# A nanobody against an Asgard flavodoxin-like protein

The target is a flavodoxin-like domain-containing protein from the Asgard archaea, and its sequence here may cover just one domain. The site spans one face of a helix, the neighbouring strand and nearby loops.

Target sequence: MKVAVVYESTRGRTKAMAEAIYESVISTGAECVIFDAREFPGIDDICALALGSSTRMKRTLPMVKRLLSELPALNGLPAAAFGSYGWSGEAPDEIADRLKDLGASLIEGKPIKAKDYPSDSILDECRALGTKLASRCQ

Starting nanobody: QLQLVESGGGLVQAGGSMRLSCAASGSIYDYRVGWHRQAPGKQRELVAAIVFRSTYYDDSVKGRFTISRDNTKNTVYLQMNSLKVEDTAVYYCARADLSYPGYDYWGQGTQVTVSS

Structure prediction before any mutation:
């Protein structure tokens, strides 16, 4: 079983956050896969999910929004939301709310958000999230 | 079809240095690339890997070997310093699609022989 990191990004900012999560999971020795949301095959054979989206027009990007509408009941799957924003960061909150409604176990009290390009401090939060997700696959 | 071509192997004296190259026929940034080695009678083992901004080194080579990547040339390098006889092996470059946990393409291998 493996951690899945799934993202939709317009300018590579949310992608950088996803990469940091992925790198951290791998550094623990856990298995991890990373997908653009357009290519994510589903939650079969995963033990934790990180799902991220940039915010555009105060909303979650289209492919993550579609993915959320197609997900089955998550039955306590450890999960977290993340994403970047330029003006406001509604997308990660929308993702977290939907994951909770689907029955996920949110492992962070609130989503990780980066204004513009993620700072080193924000990337460290993403790495800490990766470590927490990996621990749920043990 | 993606191709990986290793080069740079050969004979070197213990304490010497050598650089291996892995030239890919396509883009490599969004993949995990690893150098593996197989000594006679032993199983293939991961030596070093690079993904995004992170590197991994087996404890036996840490501090002596450096993996790096040139995305404009689609090439991954393994700089090997302070070589030991125990480093003698066929070295293979391999690439993993990040949607899968394993390596999916392997080069033909290049021999590295370290003489005392």
């Amino acid at each position: 079983m493996k951690v899945a990191v799934v993202y939709e990004s317009t300018r590579g900012r949310t992608k950088a956050m996803a990469e940091a999560i992925y790198e951290s999971v791998i550094s623990t020795g856990a298995e991890c896969v990373i997908f653009d949301a357009r290519e994510f095959p589903g939650i079969d054979d995963i033990c934790a999910l990180a799902l991220g989206s940039s915010t555009r027009m105060k909303r979650t990007l289209p492919m993550v929004k579609r993915l959320l509408s197609e997900l089955p009941a998550l039955n306590g799957l450890p999960a977290a939301a993340f994403g970047s924003y330029g003006w406001s960061g509604e997308a990660p909150d929308e993702i977290a709310d939907r994951l909770k409604d689907l029955g996920a176990s949110l492992i962070e009290g609130k989503p990780i958000k980066a204004k513009d390009y993620p700072s080193d401090s924000i990337l460290d939060e993403c790495r800490a999230l990766g470590t927490k997700l990996a621990s749920r696959c043990q | 079809q993606l191709q990986l071509v290793e080069s740079g192997g050969g004979l070197v004296q213990a304490g010497g240095s050598m650089r291996l190259s892995c030239a890919a026929s396509g883009s490599i940034y969004d993949y995990r690339v690893g150098w593996h080695r197989q000594a006679p009678g032993k199983q293939r083992e991961l030596v070093a890997a690079i993904v995004f901004r992170s590197t991994y080194y087996d404890d036996s080579v840490k501090g002596r070997f450096t993996i790096s990547r040139d995305n404009t040339k689609n090439t991954v390098y393994l700089q090997m310093n302070s070589l030991k006889v125990e480093d003698t092996a066929v070295y293979y470059c391999a690439r993993a699609d990040l949607s899968y946990p394993g390596y999916d393409y392997w080069g033909q291998g290049t021999q590295v022989t370290v003489s005392s």

The target helix presents Glu19, Tyr22, Glu23, Ile26 and Ser27, while the strand runs from Cys32 to Phe35. Residues are numbered sequentially along each chain, without an antibody numbering scheme. All structures and outcomes here come from a prediction model, so real binding may differ.

Each round makes one or two substitutions in the nanobody's binding loops (CDR1, CDR2 and CDR3) and is compared with the working design, the best so far.

## The helix face and the neighbouring strand

What does Phe52Leu do in CDR2, where the phenylalanine rests against target Glu19, Tyr22 and Glu23? Predicted binding is stronger, and Leu52 enters the working design. Leucine keeps both glutamate contacts but leaves Tyr22. Elsewhere, binder Arg32 reaches target Ile26 and binder Thr55 and Tyr56 reach target Ser27, while binder Asp30 loses its salt bridge to target Lys15. The smaller side chain may let the nanobody settle differently along the helix.

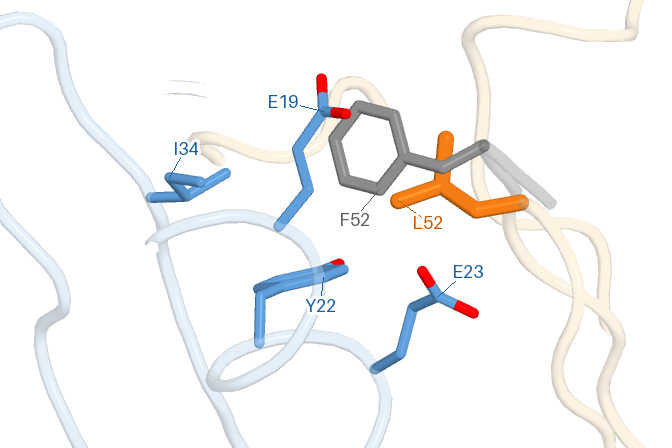
Phe52Leu, with the old side chain in gray, the new one in orange, and target Glu19, Tyr22, Glu23 and Ile34 in blue. Only one of the repeated predictions is pictured each time, with dashes for its possible hydrogen bonds; only those that persist from model to model count as bonds in the text.

How does Leu98Arg fare in CDR3, where the leucine lies against target Tyr22 and Ile34 and shares a backbone-to-backbone hydrogen bond with Ile34? Computed binding goes down sharply, so Leu98 stays. The variant cannot be placed reliably on the target. A long, charged side chain probably suits this hydrophobic patch poorly.

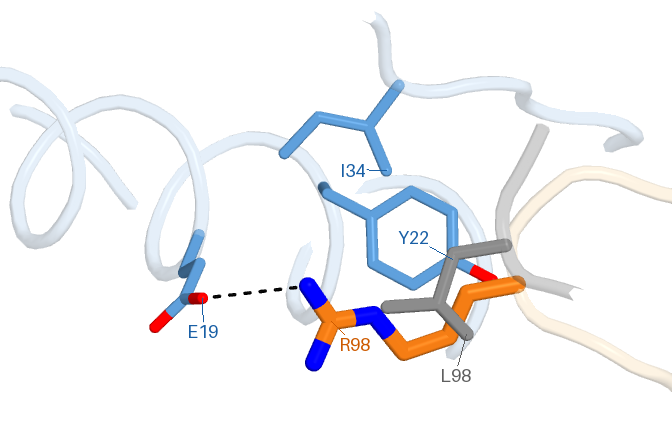
Leu98Arg beside target Glu19, Tyr22 and Ile34.

Binder Ser99 touches target Phe35, so what follows from Ser99Tyr? Predicted affinity is much lower, and the serine is kept. With no dependable structure, the new contacts are unknown. Aromatic rings can stack, but there may be too little room for one here.

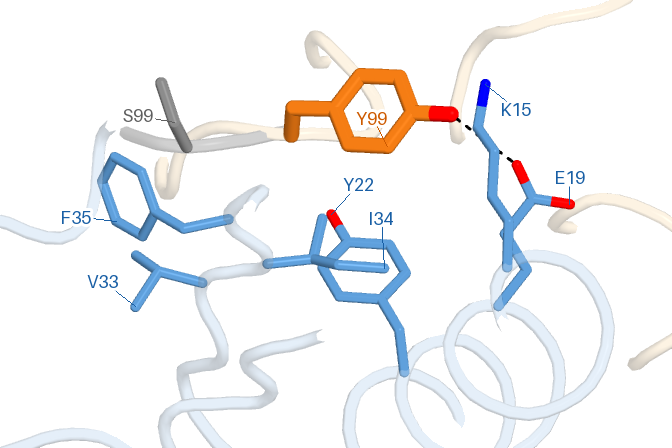
Ser99Tyr with target residues including Val33, Ile34 and Phe35.

## CDR1 and CDR2 along the helix

What comes of Leu52Asn + Arg53Ala, when the leucine contacts target Glu19 and Glu23 and the arginine has a backbone hydrogen bond with Glu23? The pair makes predicted binding far weaker and is dropped. No clear arrangement of the complex emerges. Shortening both side chains may remove packing or alter the loop, but their effects cannot be separated.

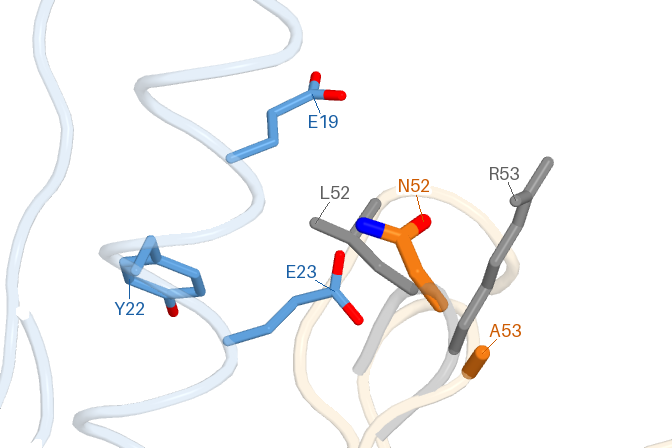
Leu52Asn + Arg53Ala, overlaid on the earlier design's pose, with target Glu19, Tyr22 and Glu23.

Binder Ser54 sits against target Glu23 and hydrogen-bonds to it, so what does Ser54Met change? Computed binding goes down a long way, and the serine remains. The nanobody's position becomes uncertain. Methionine is plausibly too long for a spot so near the helix.

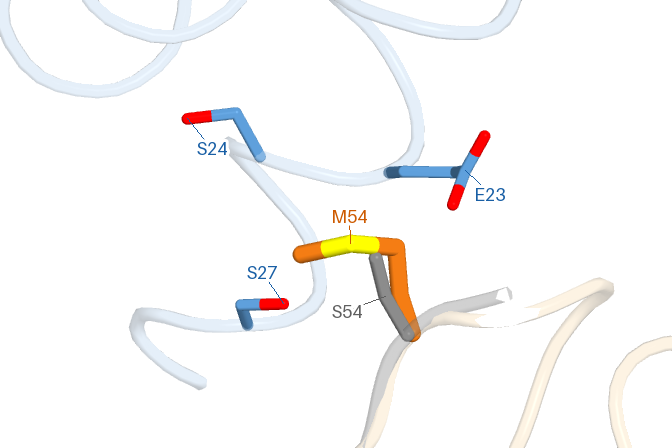
Ser54Met, superimposed on the earlier pose, near target Glu23, Ser24 and Ser27.

Binder Arg32 hydrogen-bonds to target Tyr22 and touches Ile26, while binder Leu52 meets target Glu19 and Glu23. What happens with Arg32Met + Leu52Tyr? Predicted affinity is far lower, and neither is adopted. The model offers no trustworthy contacts. Losing arginine's hydrogen bond, returning a bulky ring to position 52, or both could be responsible.

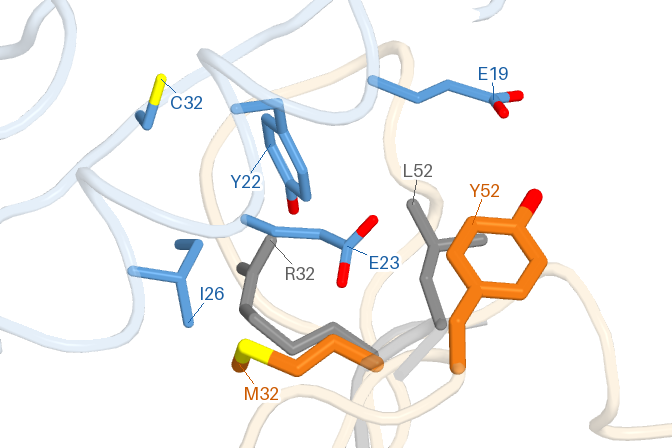
Arg32Met + Leu52Tyr, laid onto the earlier pose, with target Glu19, Tyr22, Glu23, Ile26 and Cys32.

## The strand and the end of the helix

How does Ser99Val affect the design, given the serine's contact with target Phe35? Predicted binding is much weaker, so Ser99 stays again. The complex is too uncertain to interpret. Valine is far smaller than tyrosine, which suggests that even modest bulk is unwelcome, or that the loop relies on serine's polarity or backbone freedom.

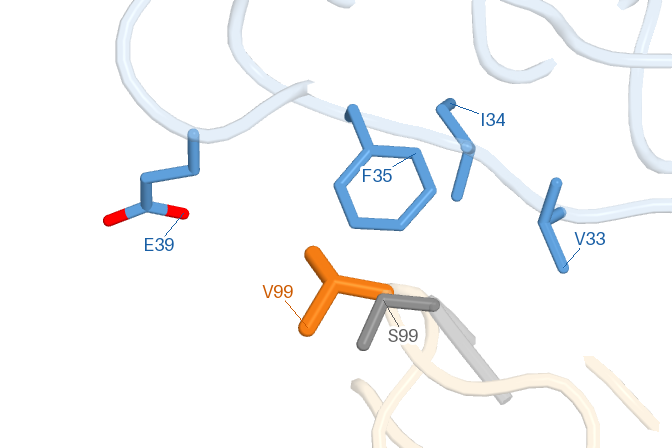
Ser99Val alongside target Val33, Ile34, Phe35 and Glu39.

What about Thr55His, at a CDR2 residue that has a backbone hydrogen bond with target Ser27? Computed binding goes down steeply, and threonine is retained. No reliable binding geometry results. A backbone bond could in principle survive the swap, so the contacts alone do not explain the loss.

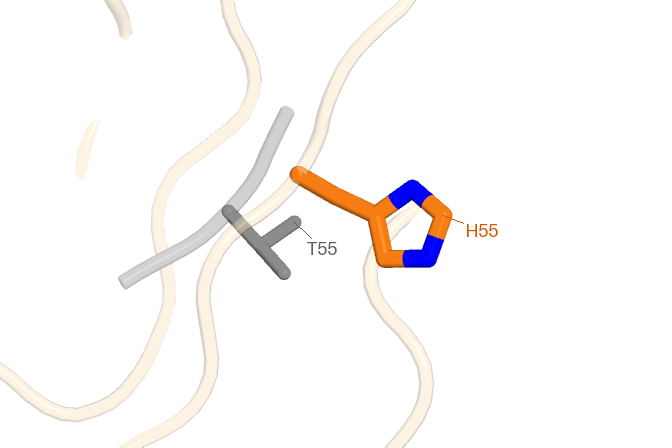
Thr55His, with no target residue near enough to be drawn.

Binder Leu98 contacts target Tyr22 and Ile34, bonding to the latter's backbone, and binder Pro101 now lies against target Lys2 and Val33. Where does Leu98Ile + Pro101Gly lead? It leads to far lower predicted affinity and is set aside. The model settles on no convincing complex. Isoleucine's branch near the backbone could disturb the fit, or glycine could loosen the loop.

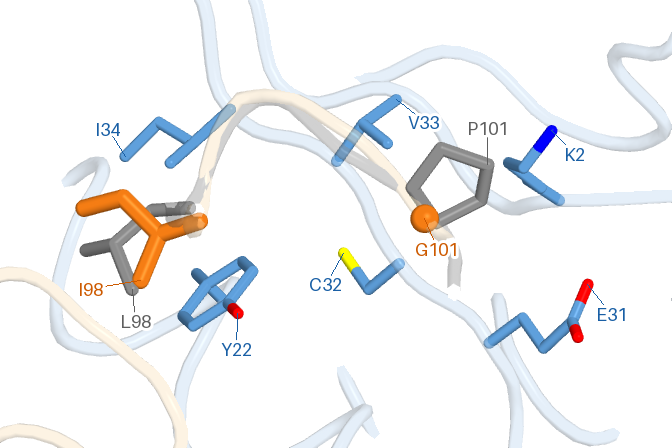
Leu98Ile + Pro101Gly with target Lys2, Tyr22 and Glu31 through Ile34.

What does Ser54Ala + Pro101Val do, replacing a serine hydrogen-bonded to target Glu23 and a proline touching target Lys2 and Val33? Computed binding goes up, and both join the working design. Ala54 rests on Glu23 without the hydrogen bond, and Val101 meets target Lys2 and Glu31. Binder Arg32 loses contact with target Ile26, as does binder Tyr56 with target Ser27. Neither substitution can take the credit alone, though small size seems to matter more than a hydroxyl at position 54.

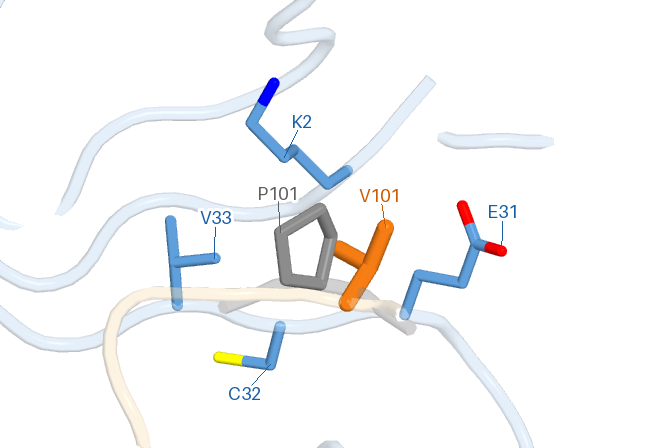
Pro101Val next to target Lys2, Glu31, Cys32 and Val33.

## Between helix and strand

With binder Val51 against target Tyr22 and Ile26, and binder Ser99 against target Phe35, how does Val51Ile + Ser99Leu turn out? Predicted binding is far weaker, and the pair is discarded. Its placement on the target is unresolved. The loss fits the earlier results for larger residues at position 99, so it says little about Ile51 itself.

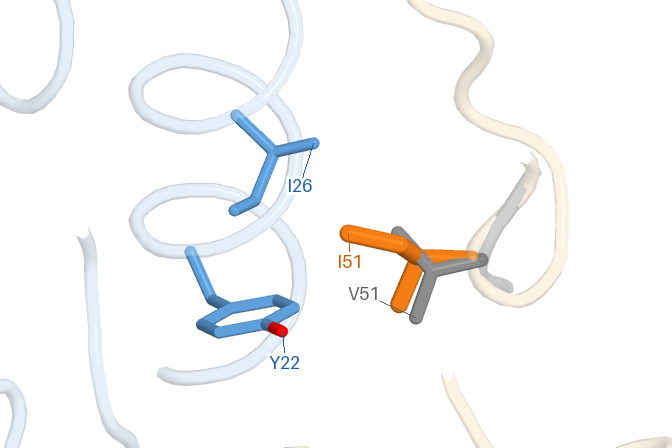
Val51Ile, overlaid on the earlier pose, with target Tyr22 and Ile26.

What does Leu98Arg do in the present working design, where the leucine keeps its contacts with target Tyr22 and Ile34? Once more, predicted affinity is much lower and leucine stays. Again there is no credible pose. The same result in two backgrounds supports the idea that this patch prefers a nonpolar partner.

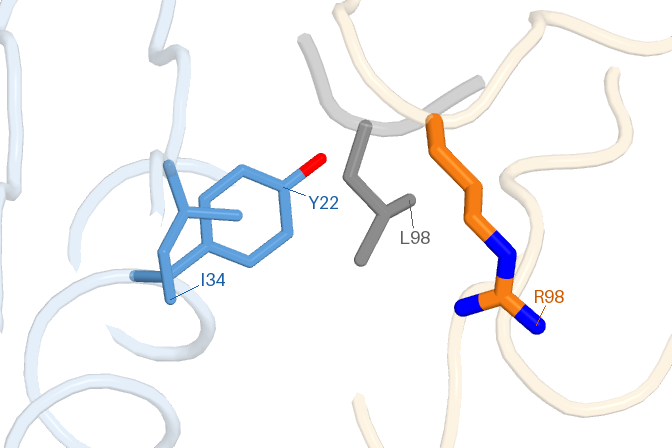
Leu98Arg, superimposed on the earlier pose, beside target Tyr22 and Ile34.

Binder Tyr100 only grazes target Val33, so what is the effect of Tyr100Ser? Predicted affinity is higher, and Ser100 is carried forward. The serine makes only glancing contact with target Cys32 and Val33, which does not explain the gain. Removing a largely unused ring may help CDR3 settle.

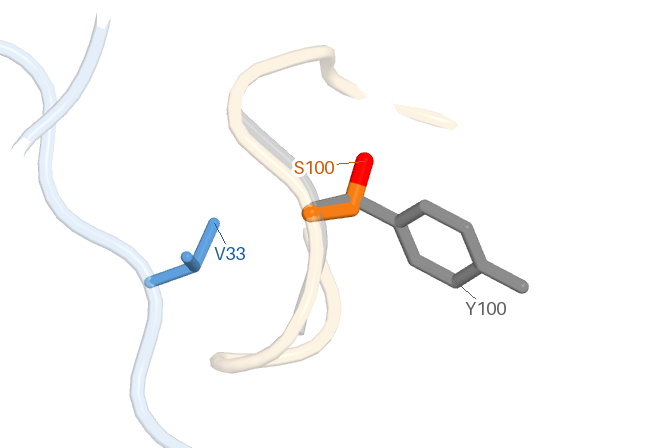
Tyr100Ser near target Val33.

How does the interface respond to Val51Tyr, where the valine nestles against target Tyr22 and Ile26? Computed binding goes down heavily, leaving Val51 in place. The variant's contacts cannot be read with confidence. A large ring probably crowds a space that compact valine fills.

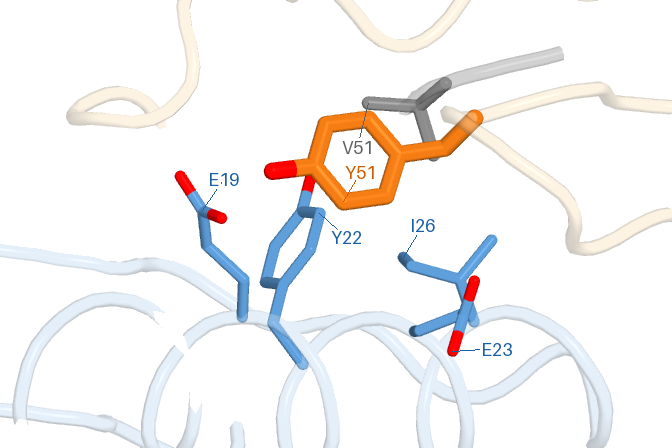
Val51Tyr with target Glu19, Tyr22, Glu23 and Ile26.

## The polar side chains of the helix

What results from Arg32Tyr + Ala54Ser, when the arginine hydrogen-bonds to target Tyr22 and the alanine touches target Glu23? Predicted binding is much weaker, and neither is kept. The model finds no well-defined complex. Earlier working designs carry Ser54, so Tyr32 is the likelier cause, although this round does not isolate it.

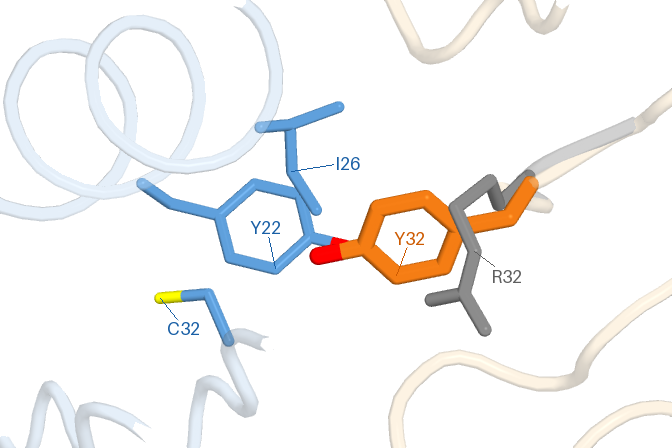
Arg32Tyr, laid onto the earlier pose, with target Tyr22, Ile26 and Cys32.

And what does Arg32Ile do alone, replacing that same hydrogen-bond partner of target Tyr22? Predicted affinity is far lower, so arginine remains. The docking is again uncertain. Isoleucine is shorter and its side chain cannot donate a hydrogen bond, suggesting that arginine's reach and polar tip matter. Its charge may also suit the acidic helix.

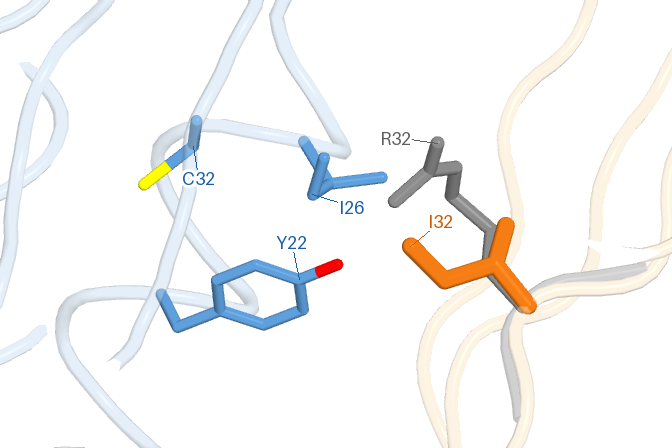
Arg32Ile, overlaid on the earlier pose, near target Tyr22, Ile26 and Cys32.

Binder Arg53 has a backbone hydrogen bond with target Glu23, so how does Arg53Lys compare? Computed binding is essentially unchanged, and the working design keeps arginine. Lysine preserves both the backbone bond and the positive charge, which probably makes the two interchangeable here.

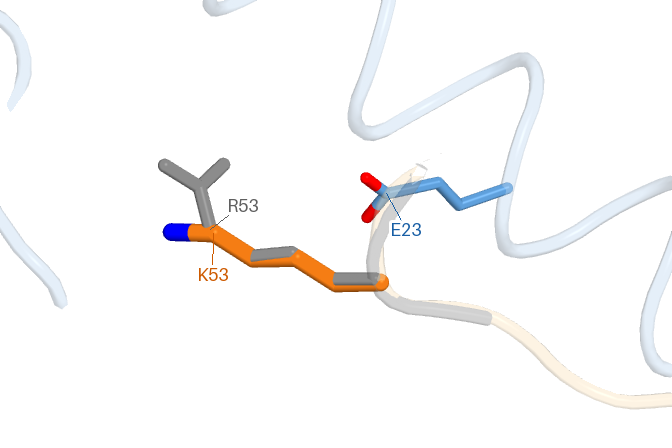
Arg53Lys beside target Glu23.

What happens with Leu52Lys, where the leucine lies against target Glu19 and Glu23? Predicted binding is stronger, and Lys52 is adopted. It forms a salt bridge with Glu19 and still rests on Glu23, although binder Arg53 loses its backbone bond to Glu23. Lysine likely fits because its hydrocarbon stem supplies packing while its charged tip pairs with an acid.

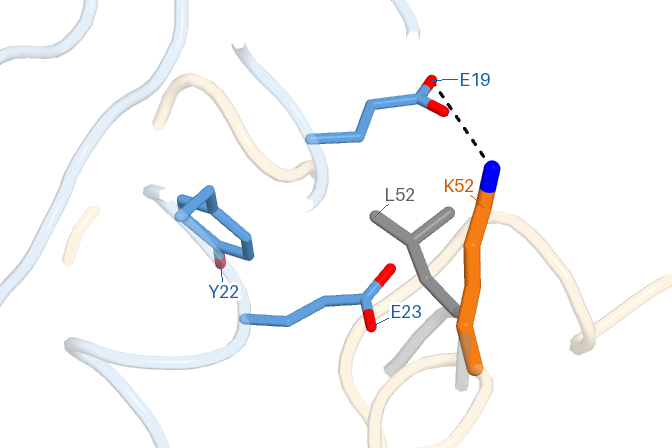
Leu52Lys with target Glu19, Tyr22 and Glu23.

## The whole interface

The best design carries Phe52Lys + Ser54Ala + Tyr100Ser + Pro101Val relative to the start. Its predicted affinity is far higher, and its interface is modelled with confidence.

Final nanobody: QLQLVESGGGLVQAGGSMRLSCAASGSIYDYRVGWHRQAPGKQRELVAAIVKRATYYDDSVKGRFTISRDNTKNTVYLQMNSLKVEDTAVYYCARADLSSVGYDYWGQGTQVTVSS

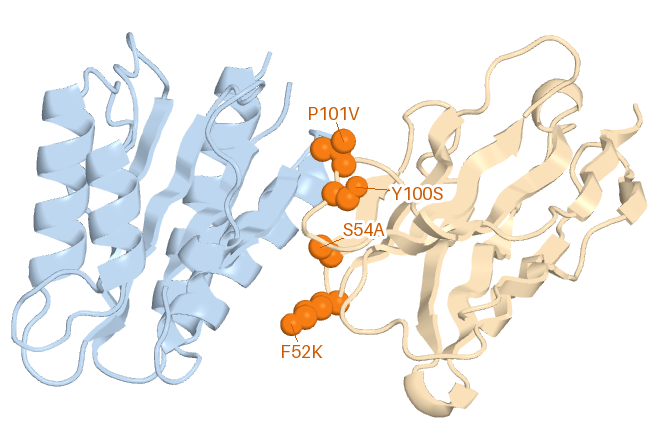
The final complex, with the target in pale blue, the binder in pale orange and the side chains that differ from the start as orange spheres.

## What this target wants from a binder

The predictions favor a close fit around target Tyr22. Binder Val51 covers Tyr22 and Ile26, and binder Leu98 spans Tyr22 and Ile34 while bonding to the strand's backbone, so both positions call for aliphatic side chains of about their present size. Binder Arg32 adds a long polar side chain that hydrogen-bonds to Tyr22 and, in the final design, touches Ile26.

Facing target Glu19 and Glu23, the predictions favor a flexible, positive lysine at binder position 52 and a small residue at 54. Position 53 accepts arginine or lysine, although Arg53 ends up near the like charge of target Arg127. At the helix end, binder Thr55 keeps its backbone bond with target Ser27, and binder Tyr56 covers target Ser27, Thr28 and Gly29.

Along the strand, the favored binder residues are Ser99 against target Phe35 and a small serine at 100. Binder Val101 fits against target Lys2 and Glu31, though its benefit is seen only together with Ala54.

The predictions argue against arginine at binder position 98, isoleucine at 32, histidine at 55, and bulkier side chains at 51, 54 or 99.